The target is the holo-[acyl-carrier-protein] synthase from Desulfovibrionales, possibly one domain of a longer protein, and the binder is a nanobody of 125 residues.

Target sequence: MIIGIGTDVVEMDRIASSIRRFGNRFLEKVLTRQERDHLPNHPTAYVAGRFAAKEACVKALGTGFSQGIWFQHIDVVSLDSGQPTIVLHGPALARSTSLDVHGIHISITHGRDIASAMVILEGK

Starting nanobody sequence: QVQLQESGGGLVQAGGSLRLSCAASGGTFSSIPMGWFRQAPGKEREFVAASINSGGVTYYADSVRGRFTISRDNAKNTVYLEMNSLKPEDTAVYYCAAPRPNSSLIYYPKHYGFWGQGTQVTVSS

Predicted structure:
Amino acid sequence: MIIGIGTDVVEMDRIASSIRRFGNRFLEKVLTRQERDHLPNHPTAYVAGRFAAKEACVKALGTGFSQGIWFQHIDVVSLDSGQPTIVLHGPALARSTSLDVHGIHISITHGRDIASAMVILEGK
Amino acid sequence: QVQLQESGGGLVQAGGSLRLSCAASGGTFSSIPMGWFRQAPGKEREFVAASINSGGVTYYADSVRGRFTISRDNAKNTVYLEMNSLKPEDTAVYYCAAPRPNSSLIYYPKHYGFWGQGTQVTVSS
């Protein structure tokens, strides 16, 4: 059973600009430590995809970034195959538990100028 | 069919150390999440640690963070749990587990489809 769905689209130029203007302060806001430890040399697509994924995730949770839920509570982790997964922590994990979430599905894609993500929360 | 076998449990004094091993057979484990759980008498099975990928992404329960280290040796299809500074409250049966495909809820036992038989760890005061 699907109990939540979220999608988000973000322009890569806006992410690139935020990185140029704010540097590490922006990265520390949007990315968890685990995600920053794996930054590629050309980070814009990586950051854009994770930004879109986290926005999609909180839309699927039905909260947005509210009720104590923040970017740091959502890890987007690549399996060795390249497939993305989401690991929730803190208030985001608590929200998913209250919704009786049994699975989280994610897809991230990039166009020429955009990144997009979709998150589906699966119940029993 | 995937099979998991824990070893390395035993009796140890408080403040001591143990290393648990989880050997996997019947499948490829080099690129999938692996977890450790524990169950004390009269309590629910609880999350201890997880290794998500070969790139070193790991997660720990707050109660063991800084004391326990999960690692893997993909050549041997083996996952380890190094347990240091052991306390009496760490006494439990320890289980290693592998998730069902497409599970992202690493903290919950119900998202793991493959379990070992468990190994007893007893920490005396």

Residues are numbered sequentially along each chain as shown, so nanobody positions don't follow an antibody numbering scheme. All structures and outcomes here are computed predictions; no experiment has tested any of them.

The nanobody sits across a mostly strand-built face of the target. One strand region runs from D75 to L79 and leads into a loop at D80 and S81; another spans Q83 to L88, with H89 just beyond. A third covers H102 to H105, next to the loop residues D100 and V101. Helical residues Q34, H38, L93 and T97 border the site. CDR2 works the D75 to D80 stretch: I52 and V57 rest against V77, while the N53 side chain hydrogen-bonds to the backbone of S78. The long CDR3 covers the rest, with Y107 and Y108 near the helix at L93 and K110 in a salt bridge with D100. CDR1 adds P33 against L79.

The first mutant is Y107T, in CDR3. Per the model, binding after Y107T, relative to the parent sequence, moves neither up nor down, so the parent stays. Y107 starts with a hydrogen bond to the target's H89 and contact with H89 and L93. T107 keeps only a faint touch on V87. Elsewhere, the binder's Y59 picks up a hydrogen bond to Q34 and S104 leans on T85, which may offset the lost tyrosine contacts.

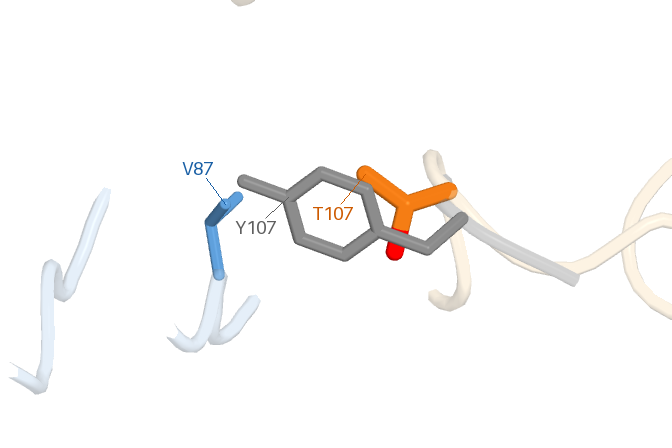
Close-up of Y107T, with the old side chain in gray, the new one in orange and the target's V87 in blue. These views use one predicted model apiece and draw its polar contacts as dashes; only those that persist from model to model count as bonds in the text.

Next door comes Y108W. Here's the takeaway: predicted binding holds steady, and the parent sequence is kept. Y108 sits against the helix, touching L93 and T97 and hydrogen-bonding to T97. W108 still rests on T97 but loses that hydrogen bond and the close contact with L93. Tryptophan is larger and still aromatic, so surface contact at T97 plausibly makes up for some of what goes missing.

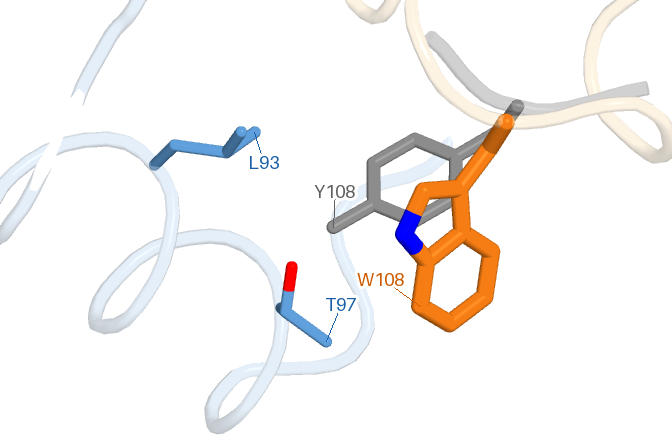
Close-up of Y108W beside the target's L93 and T97.

S30R puts a long, positively charged side chain in CDR1. After S30R, the predicted affinity for the target is the same, and the parent doesn't change. S30 only grazes the target's D80. An arginine might be expected to seek out that acidic residue, but in the modelled pose R30 makes no lasting contact with the target. A charge that doesn't reach its partner probably adds little.

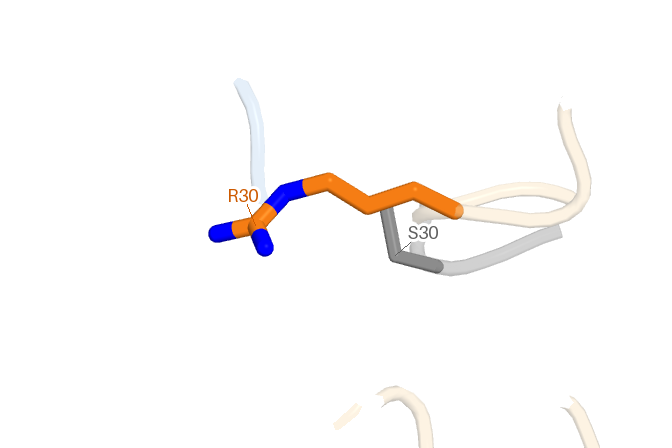
Close-up of S30R, where no target residue is close enough to be drawn.

Y59S cuts a large CDR2 side chain down to a small one. The interface with the target after Y59S is predicted to be plausibly as stable as before, and the parent sequence stays. Y59 hydrogen-bonds to D75 and lies against D75, V87 and H89; S59 only brushes V87 and H89. The whole pose also shifts. The binder's D62 and R65 gain hydrogen bonds around H89 and G90, while L105 lets go of V101 and H102 and Y107 loses its bond to H89. The new polar contacts may compensate, but with so much moving, this says little about position 59 alone.

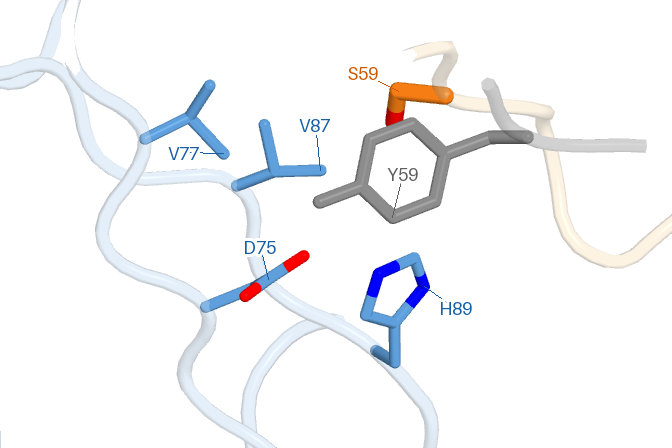
Close-up of Y59S with the target's D75, V77, V87 and H89.

S104G removes a side chain from the middle of CDR3. The S104G variant is predicted to bind the target far more avidly than the parent sequence, and it becomes the new parent. The contacts alone don't explain this. S104 hydrogen-bonds through its side chain to the backbone of the target's I104 and rests against that residue; G104 has only light contact with T85, I86, V87, L88 and I104. Y108 also loses its hydrogen bond to T97. One inference is that glycine's small size suits a tight spot against these strands.

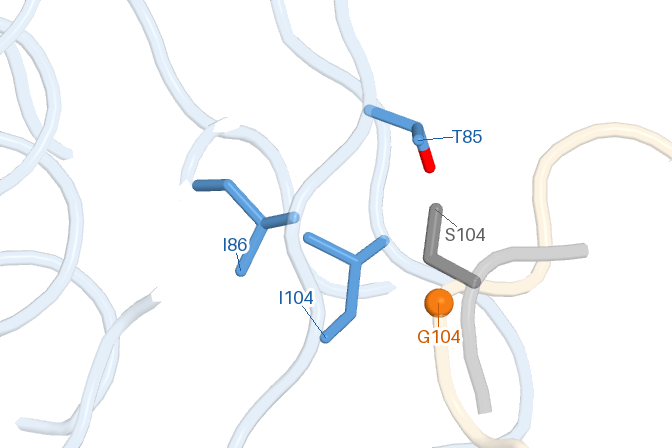
Close-up of S104G with the target's T85, I86 and I104.

T58H, in CDR2, is the first mutation tried on the G104 parent. Per the model, binding after T58H moves neither up nor down, and the parent is unchanged. T58 contributes a hydrogen bond from its backbone to the target's Q34. H58 loses it and finds no steady contact in its place. The interface seems able to do without this bond, at least in the prediction.

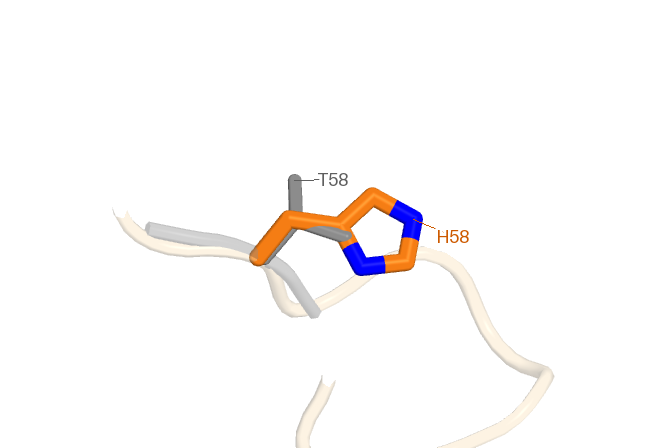
Close-up of T58H, where no target residue is close enough to be drawn.

N53H changes the CDR2 residue that reaches the strand at S78. Here's the takeaway for N53H: predicted binding deteriorates, and the parent sequence is kept. The N53 side chain hydrogen-bonds to the backbone of S78 and rests on L79. H53 turns to D80 instead, hydrogen-bonding to it and lying against it. T58's backbone bond to Q34 goes too. The new contact with D80 apparently doesn't make up for leaving S78 and L79.

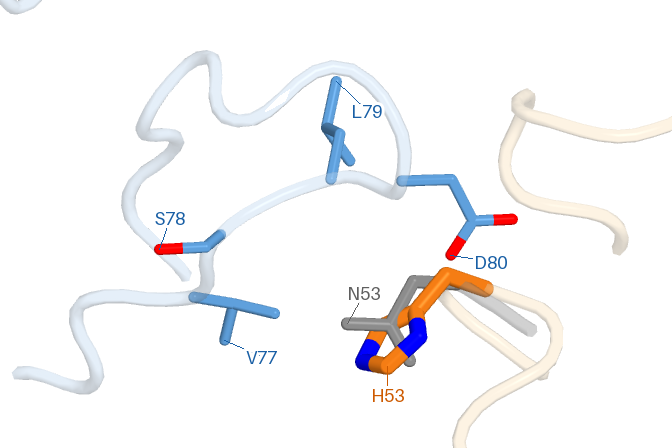
Close-up of N53H with the target's V77, S78, L79 and D80.

Y108W returns, this time on the G104 parent. After this mutation, the predicted affinity for the target is lower, so Y108 stays. In this parent, Y108 rests on L93 and no longer hydrogen-bonds to T97. W108 has only loose contact with L93 and T97. The larger tryptophan probably fits less snugly here, whereas on the starting design it kept a firmer hold on T97. The same mutation can fare differently once its surroundings change.

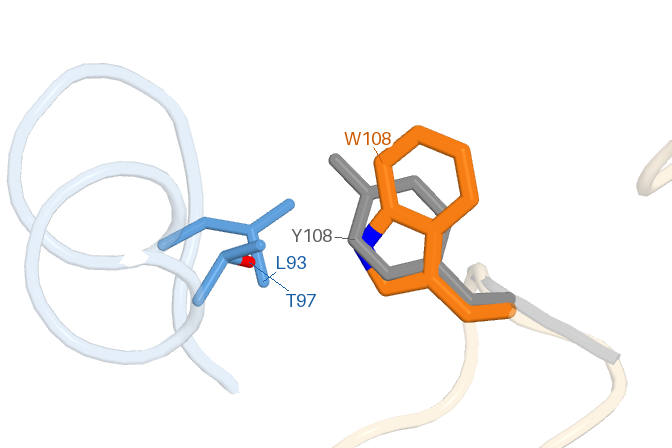
Close-up of Y108W on the G104 parent, with the target's L93 and T97.

S103V swaps a small polar side chain for a greasy one beside G104. The interface with the target after S103V is predicted to be plausibly as stable as before, and the parent sequence remains. S103 has slight contact with T85 and I104 of the target, while V103 settles more firmly against T85. That extra nonpolar contact is probably too small to matter much.

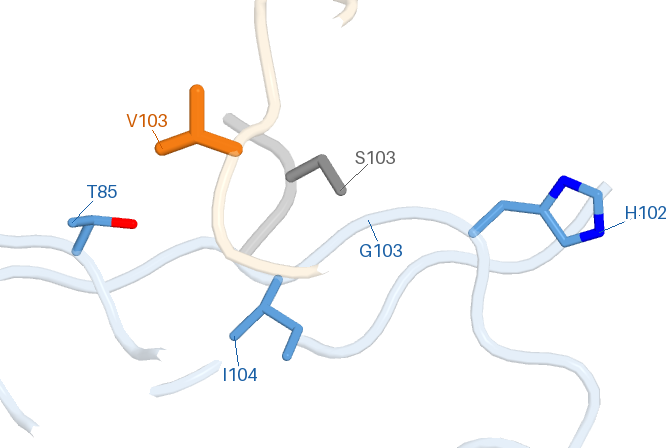
Close-up of S103V with the target's T85, H102, G103 and I104.

S31T adds a little bulk in CDR1. The S31T variant is predicted to bind the target about as well as the parent sequence, which is kept. S31 lies at the edge of L79 and S81, touching both lightly. T31 rests more closely on S81, but T58's backbone hydrogen bond to Q34 disappears. Threonine's extra methyl group gains some surface contact and no new hydrogen bond, which fits an unchanged prediction.

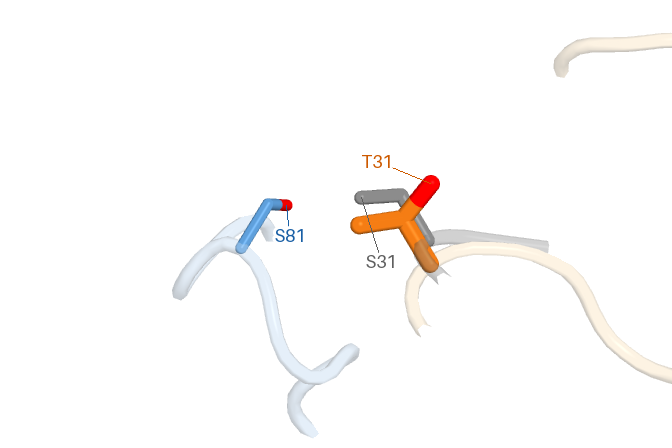
Close-up of S31T with the target's S81.

Y59L replaces the CDR2 tyrosine with an aliphatic side chain. Per the model, binding after Y59L moves sharply downward relative to the parent sequence, and Y59 stays. In this parent, Y59 touches Q34, D75, V87 and H89 and hydrogen-bonds to D75. L59 keeps only V87. Contacts also vanish from T58, N102 and L105, though G104 gains a backbone hydrogen bond to T85 and Y107 reaches V87. Leucine lacks the aromatic ring that spans this mixed patch, a likely part of the loss.

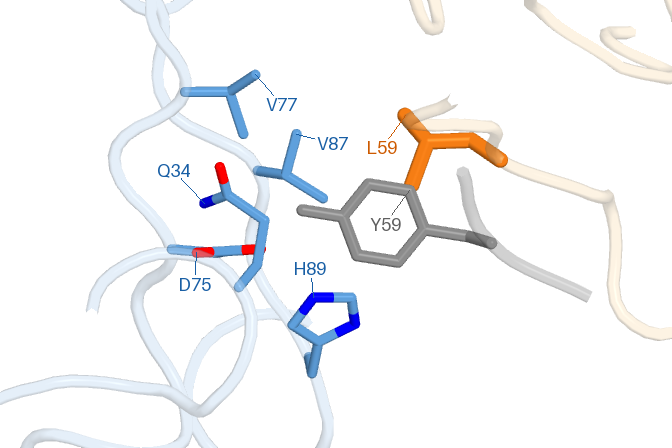
Close-up of Y59L with the target's Q34, D75, V77, V87 and H89.

Y107M tries a flexible, nonpolar side chain where Y107T was tried earlier. Here's the takeaway for Y107M: predicted binding deteriorates, and the parent sequence stands. Y107 hydrogen-bonds to H89 and rests on H89 and L93; M107 has only weak contact with both. K110 gains contact with H102, but N53 loses L79 and T58 loses its bond to Q34. Methionine can't replace the tyrosine's hydrogen bond, which may contribute, although threonine lost it too without a predicted penalty on the starting design.

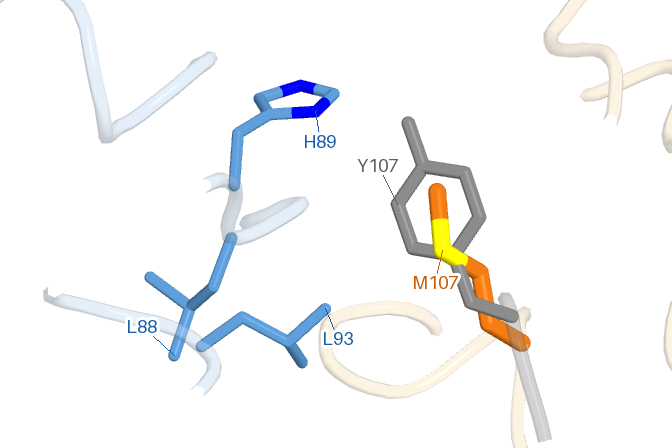
Close-up of Y107M with the target's L88, H89 and L93.

I52E puts a negative charge where CDR2 has a greasy side chain. After I52E, the predicted affinity for the target is far lower, and the parent is kept. I52 rests on V77. With E52 in its place, the model can't settle on a dependable arrangement of the two proteins, so the new contacts can't be read. A charged side chain is probably a poor match for nonpolar V77.

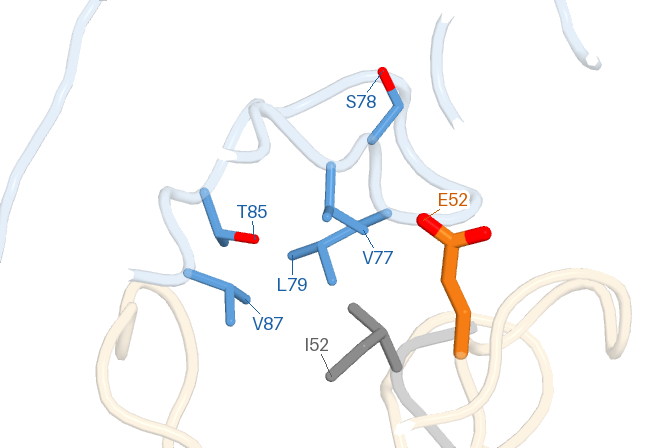
Close-up of I52E with the target's V77, S78, L79, T85 and V87.

Y59F strips the hydroxyl from Y59 and leaves the ring. The interface with the target after Y59F is predicted to be plausibly as stable as before, and the parent sequence stays. F59 still lies against D75, V87 and H89, while the hydrogen bond to D75 and the contact with Q34 are gone. Next to Y59L, this suggests that the aromatic ring matters more here than the hydroxyl.

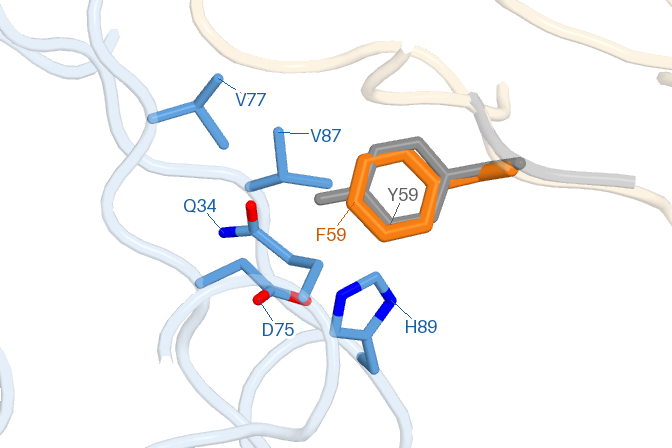
Close-up of Y59F with the target's Q34, D75, V77, V87 and H89.

G55S adds a small side chain at the tip of CDR2. The G55S variant is predicted to bind the target about as well as the parent sequence, which carries on unchanged. G55 makes a backbone hydrogen bond to the target's H38. S55 loses it and lightly touches H38 and D80, and T58's bond to Q34 goes as well. These bonds at the rim seem to carry little weight in the prediction.

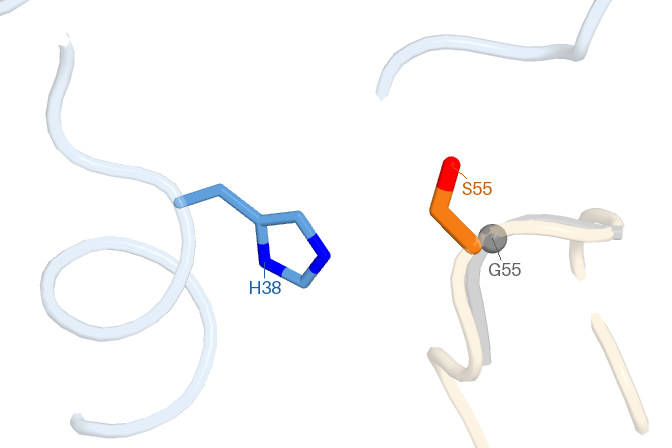
Close-up of G55S with the target's H38.

N53V revisits the asparagine with a nonpolar side chain. Per the model, binding after N53V moves downward relative to the parent sequence, so N53 remains. V53 keeps the contact with L79 but can't make the side-chain hydrogen bond to the backbone of S78. I52 gains contact with V87, while S54, T58 and N102 each lose a contact. Since histidine also lost the bond to S78, that bond is a plausible common factor.

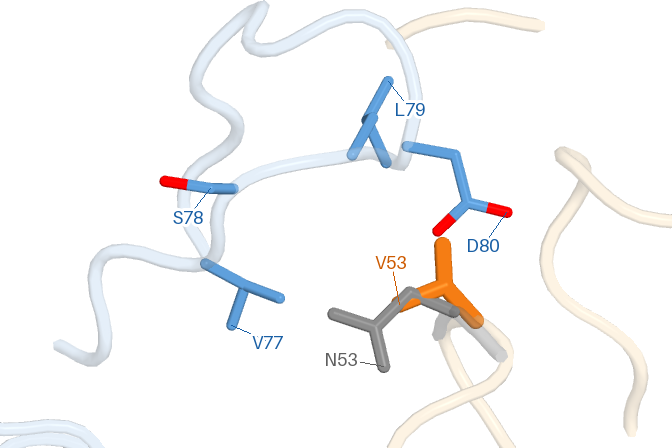
Close-up of N53V with the target's V77, S78, L79 and D80.

S31D places an acidic side chain at the CDR1 position where threonine was tried. Here's the takeaway for S31D: predicted binding improves, and the mutant becomes the new parent. Where S31 only skimmed L79 and S81, D31 rests on both. Its side chain hydrogen-bonds to the backbone of D80 and S81 and to the side chain of S81. That polar network, which threonine doesn't form, is the likely reason, and it forms even with acidic D80 close by.

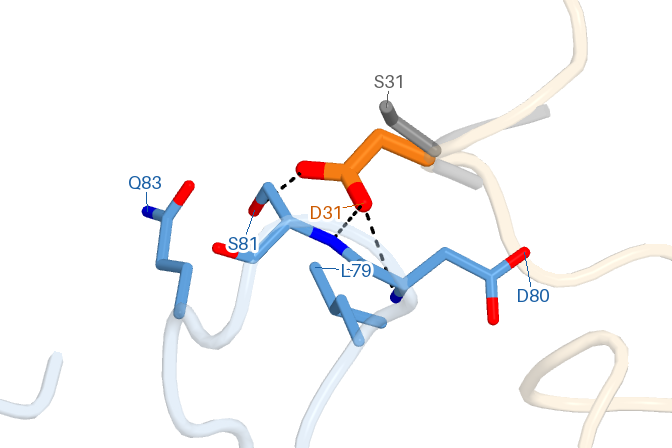
Close-up of S31D with the target's L79, D80, S81 and Q83.

V57S, made on the parent carrying both G104 and D31, trades a greasy CDR2 side chain for a polar one. After V57S, the predicted affinity for the target is the same, and V57 is kept. V57 rests on V77; S57 has slight contact with Q34, H38 and V77. N102 also loses a backbone-to-backbone hydrogen bond with the target's I104. Neighbouring I52 also covers V77, which may cushion the change.

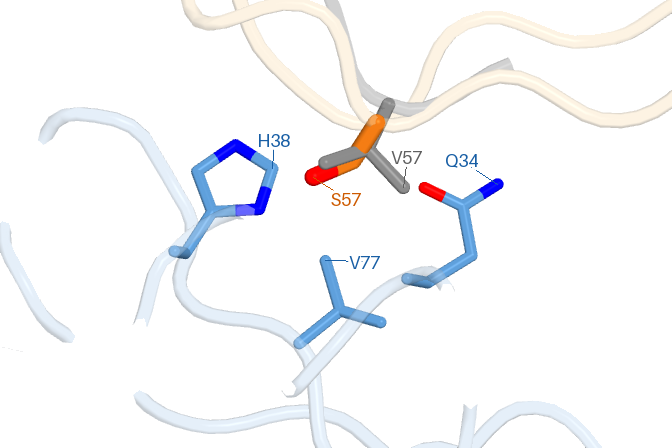
Close-up of V57S with the target's Q34, H38 and V77.

The best design overall is therefore the starting nanobody with S31D/S104G, predicted to bind far better than the start.

Final nanobody sequence: QVQLQESGGGLVQAGGSLRLSCAASGGTFSDIPMGWFRQAPGKEREFVAASINSGGVTYYADSVRGRFTISRDNAKNTVYLEMNSLKPEDTAVYYCAAPRPNSGLIYYPKHYGFWGQGTQVTVSS

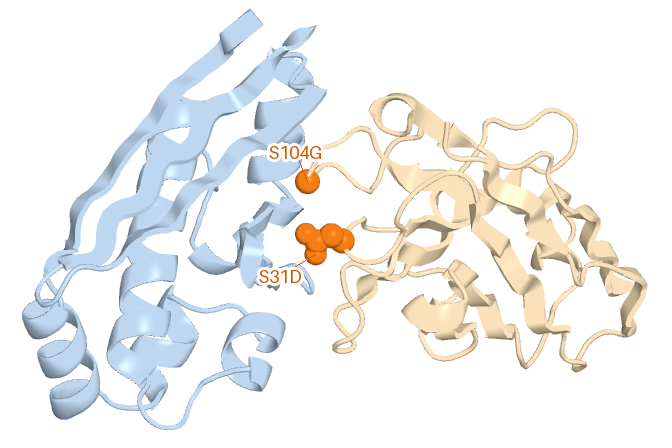
The whole final complex, with the target in pale blue, the nanobody in pale orange and the side chains that differ from the start, at D31 and G104, as orange spheres.

Taken together, the predictions favor a binder that meets this target's strands with a mix of snug nonpolar contacts and a few well-placed polar ones. Against V77, they favor a nonpolar side chain at position 52 and warn against a negative charge there; position 57 tolerates serine. At 53, asparagine is favored for its side-chain bond to the backbone of S78, and both histidine and valine fare worse. At 59, an aromatic ring suits the patch around D75, V87 and H89. Phenylalanine does as well as tyrosine and leucine does far worse, while the neutral serine result comes with a shifted pose on the starting design.

In CDR3, glycine at 104 is strongly favored over serine beside T85 and I104, though the contacts don't fully say why. Tyrosine remains the safer choice at 107 and 108, near H89 and L93: methionine at 107 and tryptophan at 108 are predicted to hurt once G104 is present, yet threonine at 107 and tryptophan at 108 were neutral before it. In CDR1, a short acidic side chain at 31 suits the D80 and S81 loop, whereas threonine there adds nothing and arginine at 30 fails to engage. Finally, the backbone bond from T58 to Q34 vanishes in neutral and weaker mutants alike, so it looks like a poor guide on its own. What to avoid, then, is charge against V77, loss of the N53 bond to S78, and loss of the ring at 59.